Mutating a minibinder against a nuclear transport factor 2 family protein

A phenylalanine on a strand, surrounded by nonpolar and acidic side chains, marks this site on a nuclear transport factor 2 family protein from Gammaproteobacteria. Every structure and binding verdict here comes from prediction, not measurement.

Target sequence: MRSDNPPPPREVVSVARDFKALWLAGELHAAGEKYWDDHVVSIEPHALPDGGDRVCRGIEAVRARNLCWLATHGIEDLSIDGPFVTGDHFALFADMLIAHAGRRTPHSRIAVFVVRNGRIIEQRFFYEQEKPNGRGAP

Starting binder, 88 residues: MKAIGIPHGNLEIVTLPPDENGETLFAIRIPKRKKKEGVESEIAKLFGIDEEKLKKALSEKMSIEEFIEKILSLKSIEEIRKFLEELL

Modelled complex:
Amino acid sequence: MRSDNPPPPREVVSVARDFKALWLAGELHAAGEKYWDDHVVSIEPHALPDGGDRVCRGIEAVRARNLCWLATHGIEDLSIDGPFVTGDHFALFADMLIAHAGRRTPHSRIAVFVVRNGRIIEQRFFYEQEKPNGRGAP
Amino acid sequence: MKAIGIPHGNLEIVTLPPDENGETLFAIRIPKRKKKEGVESEIAKLFGIDEEKLKKALSEKMSIEEFIEKILSLKSIEEIRKFLEELL
């Protein structure tokens, strides 16, 4: 049977699989360091709790935001569906517990990435804004 | 044409833009920590289907679990609509 979607580019599938594996191994920062393009853009769905810009541009800013978040938060019980790949995009559905300030809060999100030349040039997250303790992971 | 992610109740939905051949991806997932109960009603709402009509069709043709597994296995709006049309 051949009435299926055409296969995505091999490099995108390879990046998506490795990126997912690094996340599942608890290596979230290493995943980014391995794949972020120098001009990566990271996009949150809502204004950040501390008023930070939901659009973060460039590897230095994205790296700094990621490290800052990880300094005060932990991710536990991470589960990922995917990768779902089409064209130069891949998506992951991630479900986790976020540990912060002595609390463990369920969190679920959709993450979509754009790959060019084996690098992530854009990451975009989608999740419901929670009150009062909701937070998005980097 | 941007990717769109929609968290919606007990569902998460992603649409990826067309590739070089015009093929898109549409996927529905239930987060691990969410309940599957009532998802058929959420799906009915998503696709503009009468909830009572859907529940009657399910009672005659397949379990709710089978329905959910089928929906989650499909990766295009067209496939999902066709399945729903055939069910109803």

The phenylalanine is the target's F93. Each candidate is made from the best design so far, the baseline, and compared with it. All mutations are in the binder.

Candidate 1. E12→I with E23→R has a strongly negative predicted binding outlook. No reliable pose emerges. In the baseline, binder strand residue E12 lies against the target's F93 and I110 and hydrogen-bonds to S108 and the R109 backbone. Isoleucine cannot make those bonds, a plausible cause, though the charge reversal in the loop near target P6 may also count.

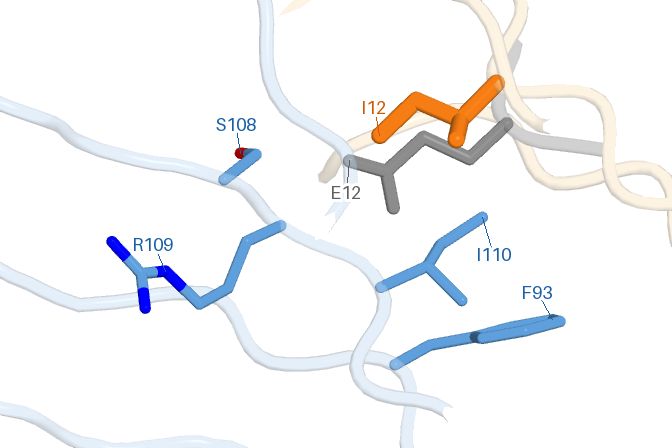
E12→I near target F93, S108, R109 and I110, with the old side chain gray, the new one orange and target residues blue. Each close-up shows one of several predicted models, with close polar atoms joined by dashes; the discussion ignores those that don't recur across predictions.

Candidate 2. E12→L with L16→Q leaves a much weaker predicted binder, without a dependable pose. Position 12 again loses its polar tip. Along the same strand, glutamine replaces a leucine nestled among the target's T86, H89, A91 and V112, putting an amide on a largely nonpolar patch. Either could be responsible.

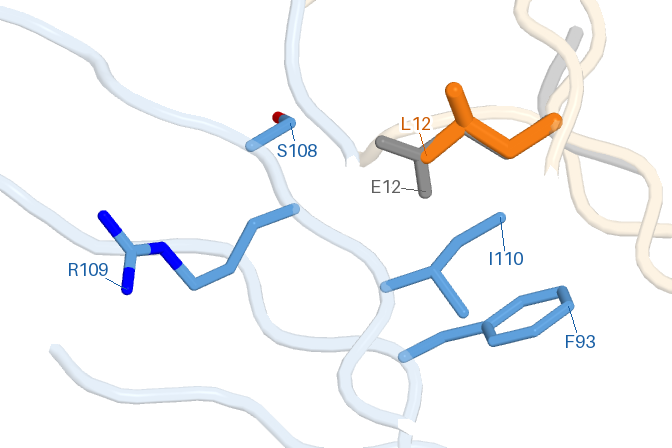
E12→L beside target F93, S108, R109 and I110.

Candidate 3. Versus the baseline, I4→Y with L16→M is predicted to be the weaker binder. Tyrosine in the first strand only grazes target F126, as isoleucine did. Methionine keeps the target's T86, H89 and A91 but trades V112 for F90, so its unbranched chain may fit the patch less well.

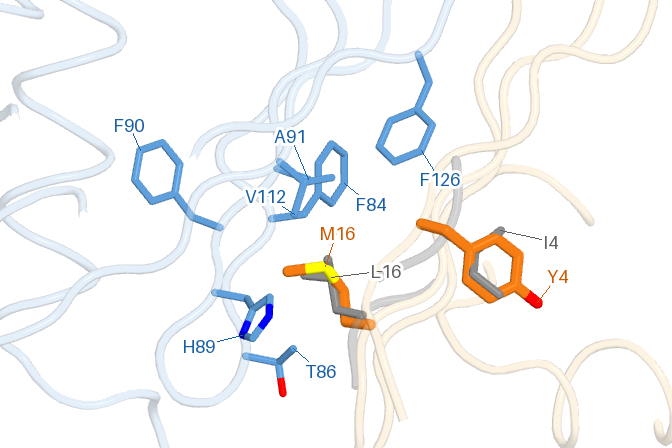
L16→M and I4→Y with target T86, H89, F90, A91, V112 and F126.

Candidate 4. With E23→K and K32→V, the modelled interaction loses much of its strength. The pose becomes uncertain. Binder loop residue K32 rests on target D95 and hydrogen-bonds to it through its backbone. Valine's branching might disturb that geometry, but the charge reversal at 23 cannot be excluded.

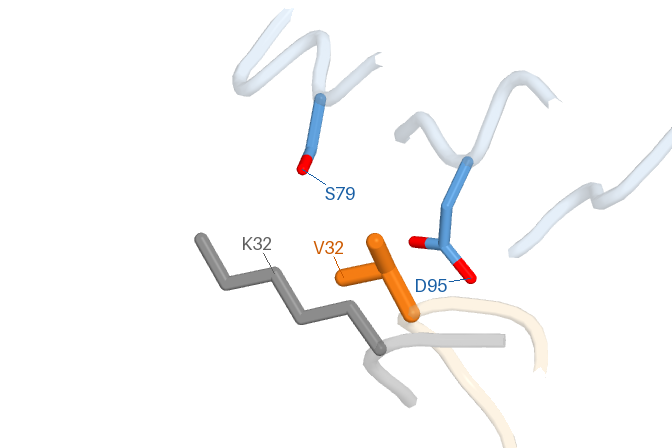
K32→V, laid onto the earlier pose, near target S79 and D95.

Candidate 5. E12→I and V14→L in the binder: likely a far poorer binder than the baseline, with no trustworthy pose. Besides the loss of hydrogen bonding at 12, a larger side chain replaces the valine seated on the target's A91, F93 and I110. Crowding there is possible but not isolated.

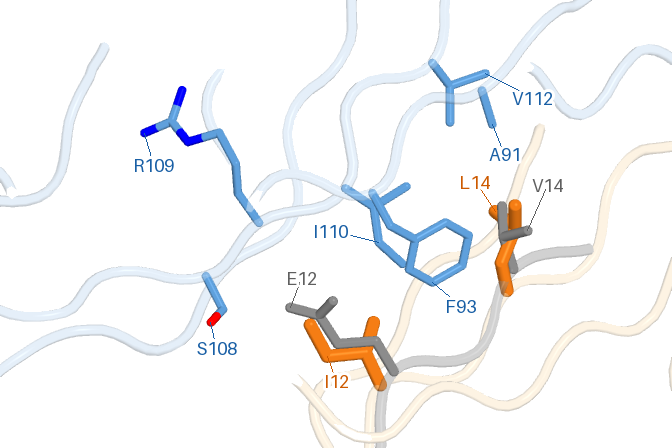
E12→I and V14→L with target A91, F93, S108, R109, I110 and V112.

Candidate 6. I13→F with R29→I has a very poor predicted binding outlook. No convincing pose is found. Binder I13 only skims the target's F93 and I110, whereas R29, on the third strand, lies across D81, F84 and F93. Removing a positive charge beside an aspartate seems the likelier cost.

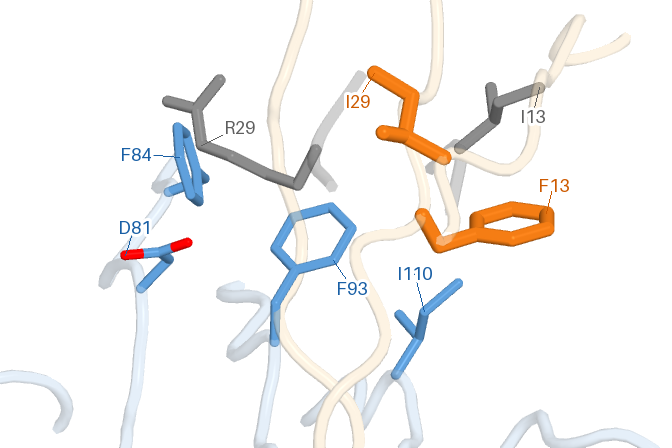
R29→I and I13→F, laid onto the earlier pose, with target D81, F84, F93 and I110.

Candidate 7. V14→P with R29→A leaves the binder far weaker in prediction, its placement unresolved. Both positions normally touch target F93. Proline removes a backbone NH and tends to disrupt strands, while alanine gives up arginine's reach and charge, so each is suspect.

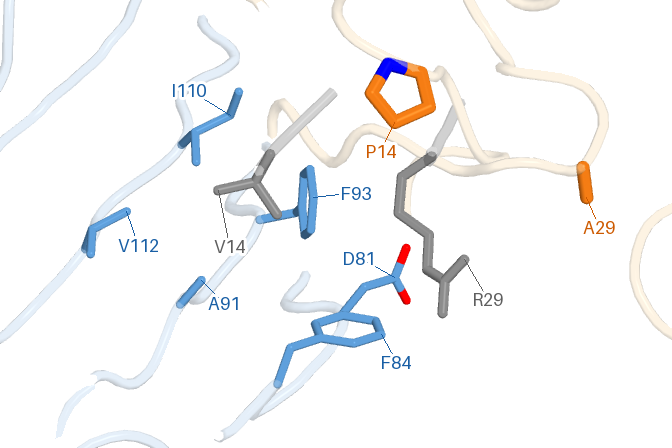
V14→P and R29→A, laid onto the earlier pose, with target D81, F84, A91, F93, I110 and V112.

Candidate 8. Versus the baseline, P7→A with E12→Q is predicted to be the stronger binder. Alanine in the first strand keeps target E128 and lets go of Y127. Glutamine retains the F93 and I110 contacts and the S108 hydrogen bond, losing the one to R109. Elsewhere, the salt bridge to target D95 passes from binder R33 to R29, and binder L72 meets D81 and F84. A neutral but polar residue at 12 may suit this acidic face, though the credit is shared. Both mutations enter the baseline.

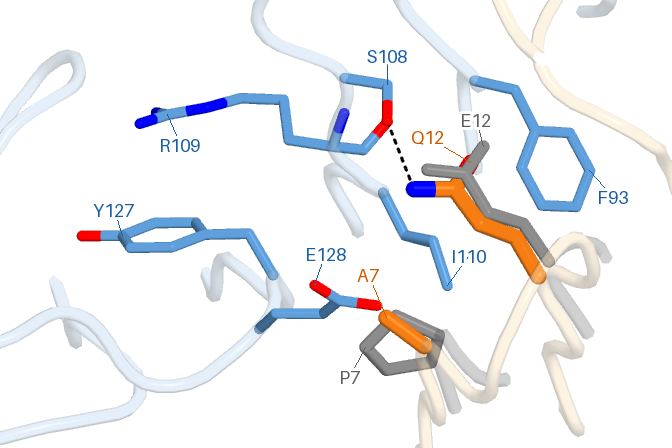
E12→Q and P7→A with target F93, S108, R109, I110, Y127 and E128.

Candidate 9. The predicted interaction weakens sharply with E23→D and R29→I. No credible pose remains. Binder E23 only brushes target T86, and aspartate keeps its charge. R29 now forms salt bridges with the target's D81 and D95, hydrogen-bonds to the A94 backbone and covers F93. Isoleucine offers none of that polar chemistry, which probably explains the loss.

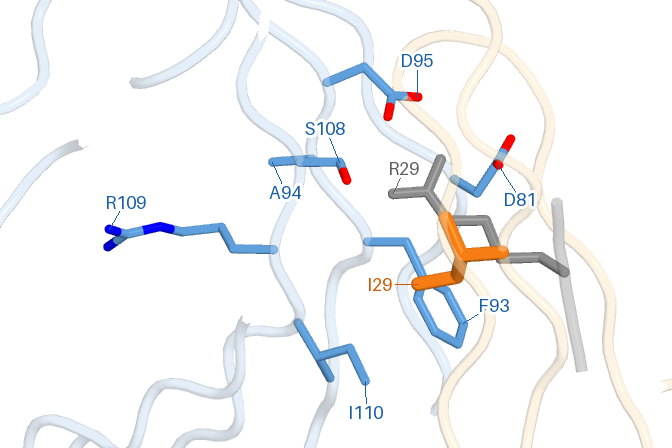
R29→I, laid onto the earlier pose, near target D81, F93, A94 and D95.

Candidate 10. A7→I, D19→E and L25→V in the binder: likely a poorer binder than the baseline. Isoleucine regains target Y127. Glutamate in the loop reaches G87 and bonds to the D88 backbone, but brings like charges together. Valine on the third strand keeps T86 and loses F84, and the bridge from binder R29 to D95 also goes. No single cause stands out.

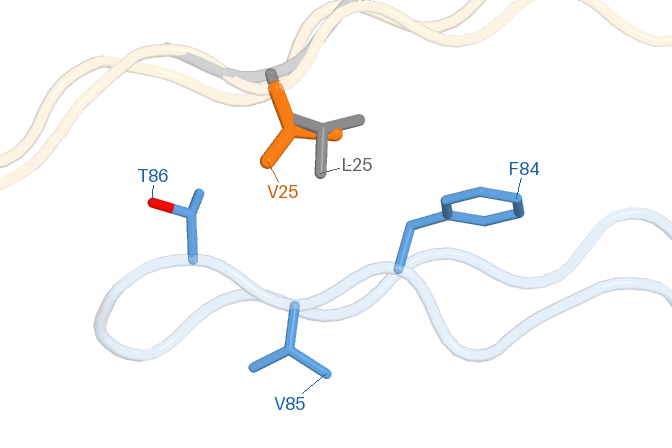
L25→V beside target F84, V85 and T86.

Candidate 11. G5→I with L16→I has a negative predicted binding outlook. I5 settles against the target's I110 and F126, and new hydrogen bonds appear, including one from the binder's G9 backbone to E128. However, I16 loses A91 and V112, and binder P17 leaves H89. Leucine's shape at 16 may matter more than the added contacts.

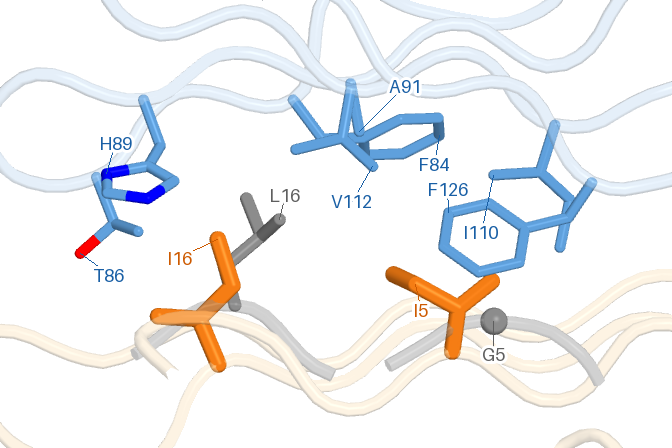
L16→I and G5→I with target T86, H89, A91, I110, V112 and F126.

Candidate 12. A3→D with K34→H leaves a far weaker predicted binder. Binder A3 sits on target V112, and aspartate loses that contact, plausibly because a charge suits a nonpolar surface badly. Binder I4 moves onto V112, R124 and F126. Loop position 34 stays marginal, shifting from E128 to S108, while K32 loses its backbone bond to D95.

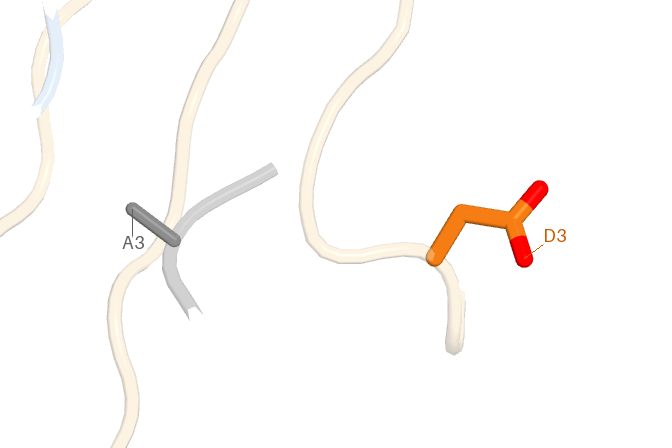
A3→D, with the old binder laid onto the new pose and no target residue close enough to draw.

Candidate 13. Versus the baseline, H8→Q with E42→S is probably the stronger binder. Glutamine in the first strand just reaches target E128, and the binder's G9 backbone now hydrogen-bonds to that residue. Helix position 42 has no lasting target contact either way, and binder L72 leaves D81 and F84. The new bond may help, although it did not rescue candidate 11. Both mutations are carried forward.

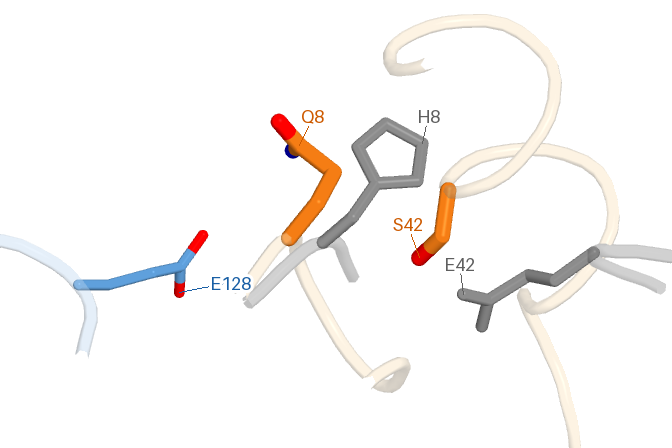
H8→Q and E42→S, with target E128.

Candidate 14. With Q12→L, D19→W and E20→L, the modelled interaction falls far below the baseline. The pose is no longer reliable. Binder loop positions 19 and 20 have little or no target contact and become hydrophobic. Q12 lies on the target's F93 and I110, and leucine could do likewise, yet every nonpolar replacement here accompanies a large loss, suggesting a need for polarity.

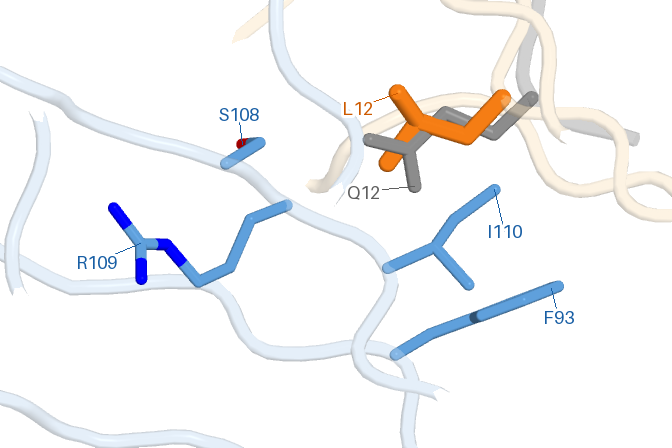
Q12→L beside target F93, S108, R109 and I110.

Candidate 15. I13→M, T24→S and R33→Y in the binder: likely a better binder than the baseline. Tyrosine in the loop gives up arginine's salt bridge to target D77 and spreads over D95, M96, L97 and P106, where arginine touched only L97. M13 grazes F93 and I110, S24 makes no lasting contact, and binder Q12 gains a hydrogen bond to the S108 backbone. A ring covering this mostly nonpolar patch is the likeliest explanation, though not isolated. All three join the baseline.

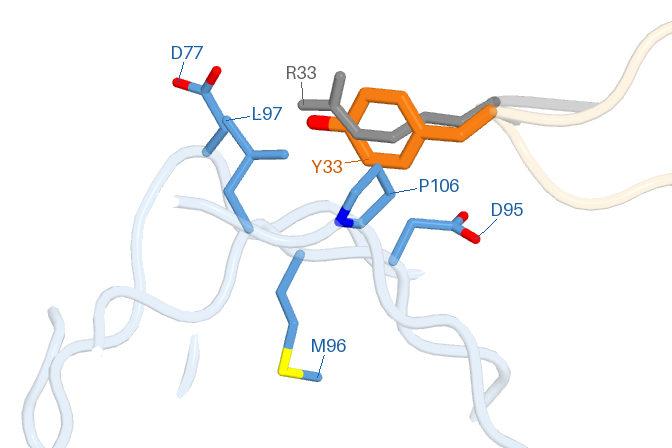
R33→Y with target D77, D95, M96, L97 and P106.

Candidate 16. L25→V with I80→V has an unfavorable predicted binding outlook. V25 keeps the target's F84 and T86, helix position 80 stays off the interface, and binder Q12 adds contact with S108. The contacts do not explain the decline.

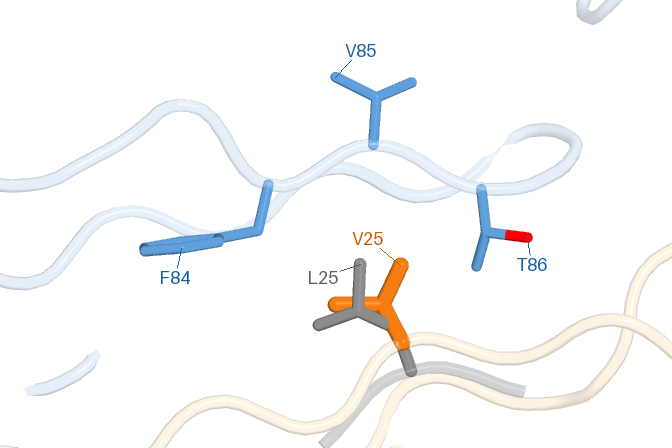
L25→V near target F84, V85 and T86.

Candidate 17. L25→V with I64→V leaves a binder predicted to be about equally good. V25 again touches the target's F84 and T86, helix position 64 has no steady contact, and binder L16 picks up V85. Valine at 25 can thus be tolerated, so the earlier losses may depend on its partner mutations. The baseline stays.

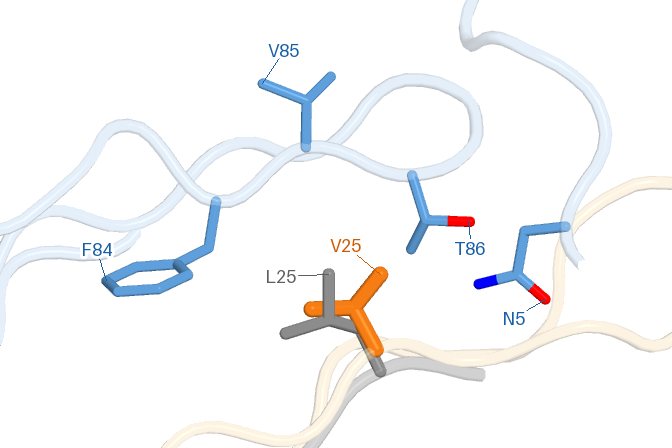
L25→V with target N5, F84, V85 and T86.

Candidate 18. Versus the baseline, E65→D with I77→M is probably an equally good binder. Both are conservative changes in binder helices, with no lasting target contact before or after. Neither is kept.

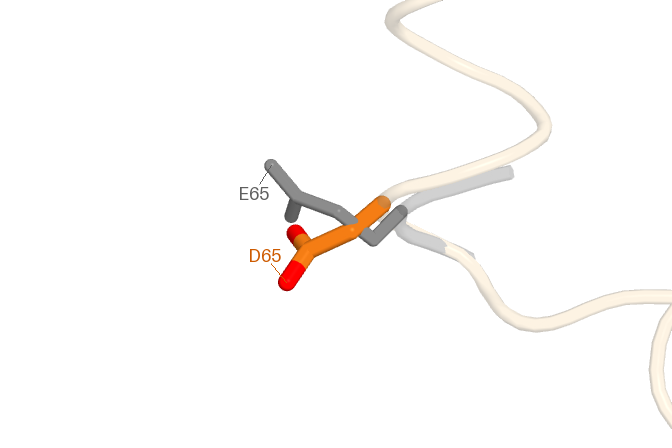
E65→D, with no target residue close enough to draw.

The best design is candidate 15, predicted to bind far better than the start, with a confidently modelled interface. It carries P7→A, H8→Q, E12→Q, I13→M, T24→S, R33→Y and E42→S.

Final sequence: MKAIGIAQGNLQMVTLPPDENGESLFAIRIPKYKKKEGVESSIAKLFGIDEEKLKKALSEKMSIEEFIEKILSLKSIEEIRKFLEELL

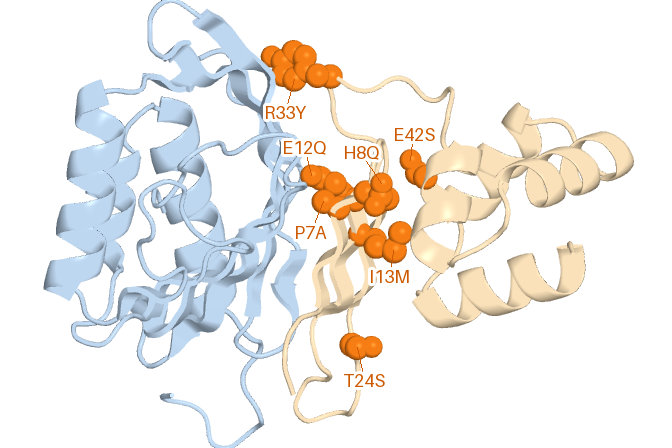
The final complex, target pale blue and binder pale orange, with side chains that differ from the start as orange spheres.

The predictions favor a binder that covers the target's strands with nonpolar side chains and keeps polar groups at specific positions, although mutations always came in groups and individual roles are inferred. Binder V14 and A27 supply compact contacts around target F93, L16 fills the patch at H89, A91 and V112, and L25 covers F84 and T86, where valine brings no gain. Position 12 favors a polar side chain such as glutamine, able to lie on F93 and I110 while bonding to S108. Position 29 favors arginine, bridging D81 and D95. At the edges, the favored design has an aromatic ring at 33 over M96, L97 and P106, small nonpolar A3 on V112, backbone bonds from K32 to D95 and G9 to E128, and a Q8 hydrogen bond to E128.

The predictions argue against nonpolar residues at 12 or 29, replacing L16, proline in the strand at 14, and an acid at 3. Changes at 23 and 32 also deserve caution, since they appear only in candidates with large predicted losses.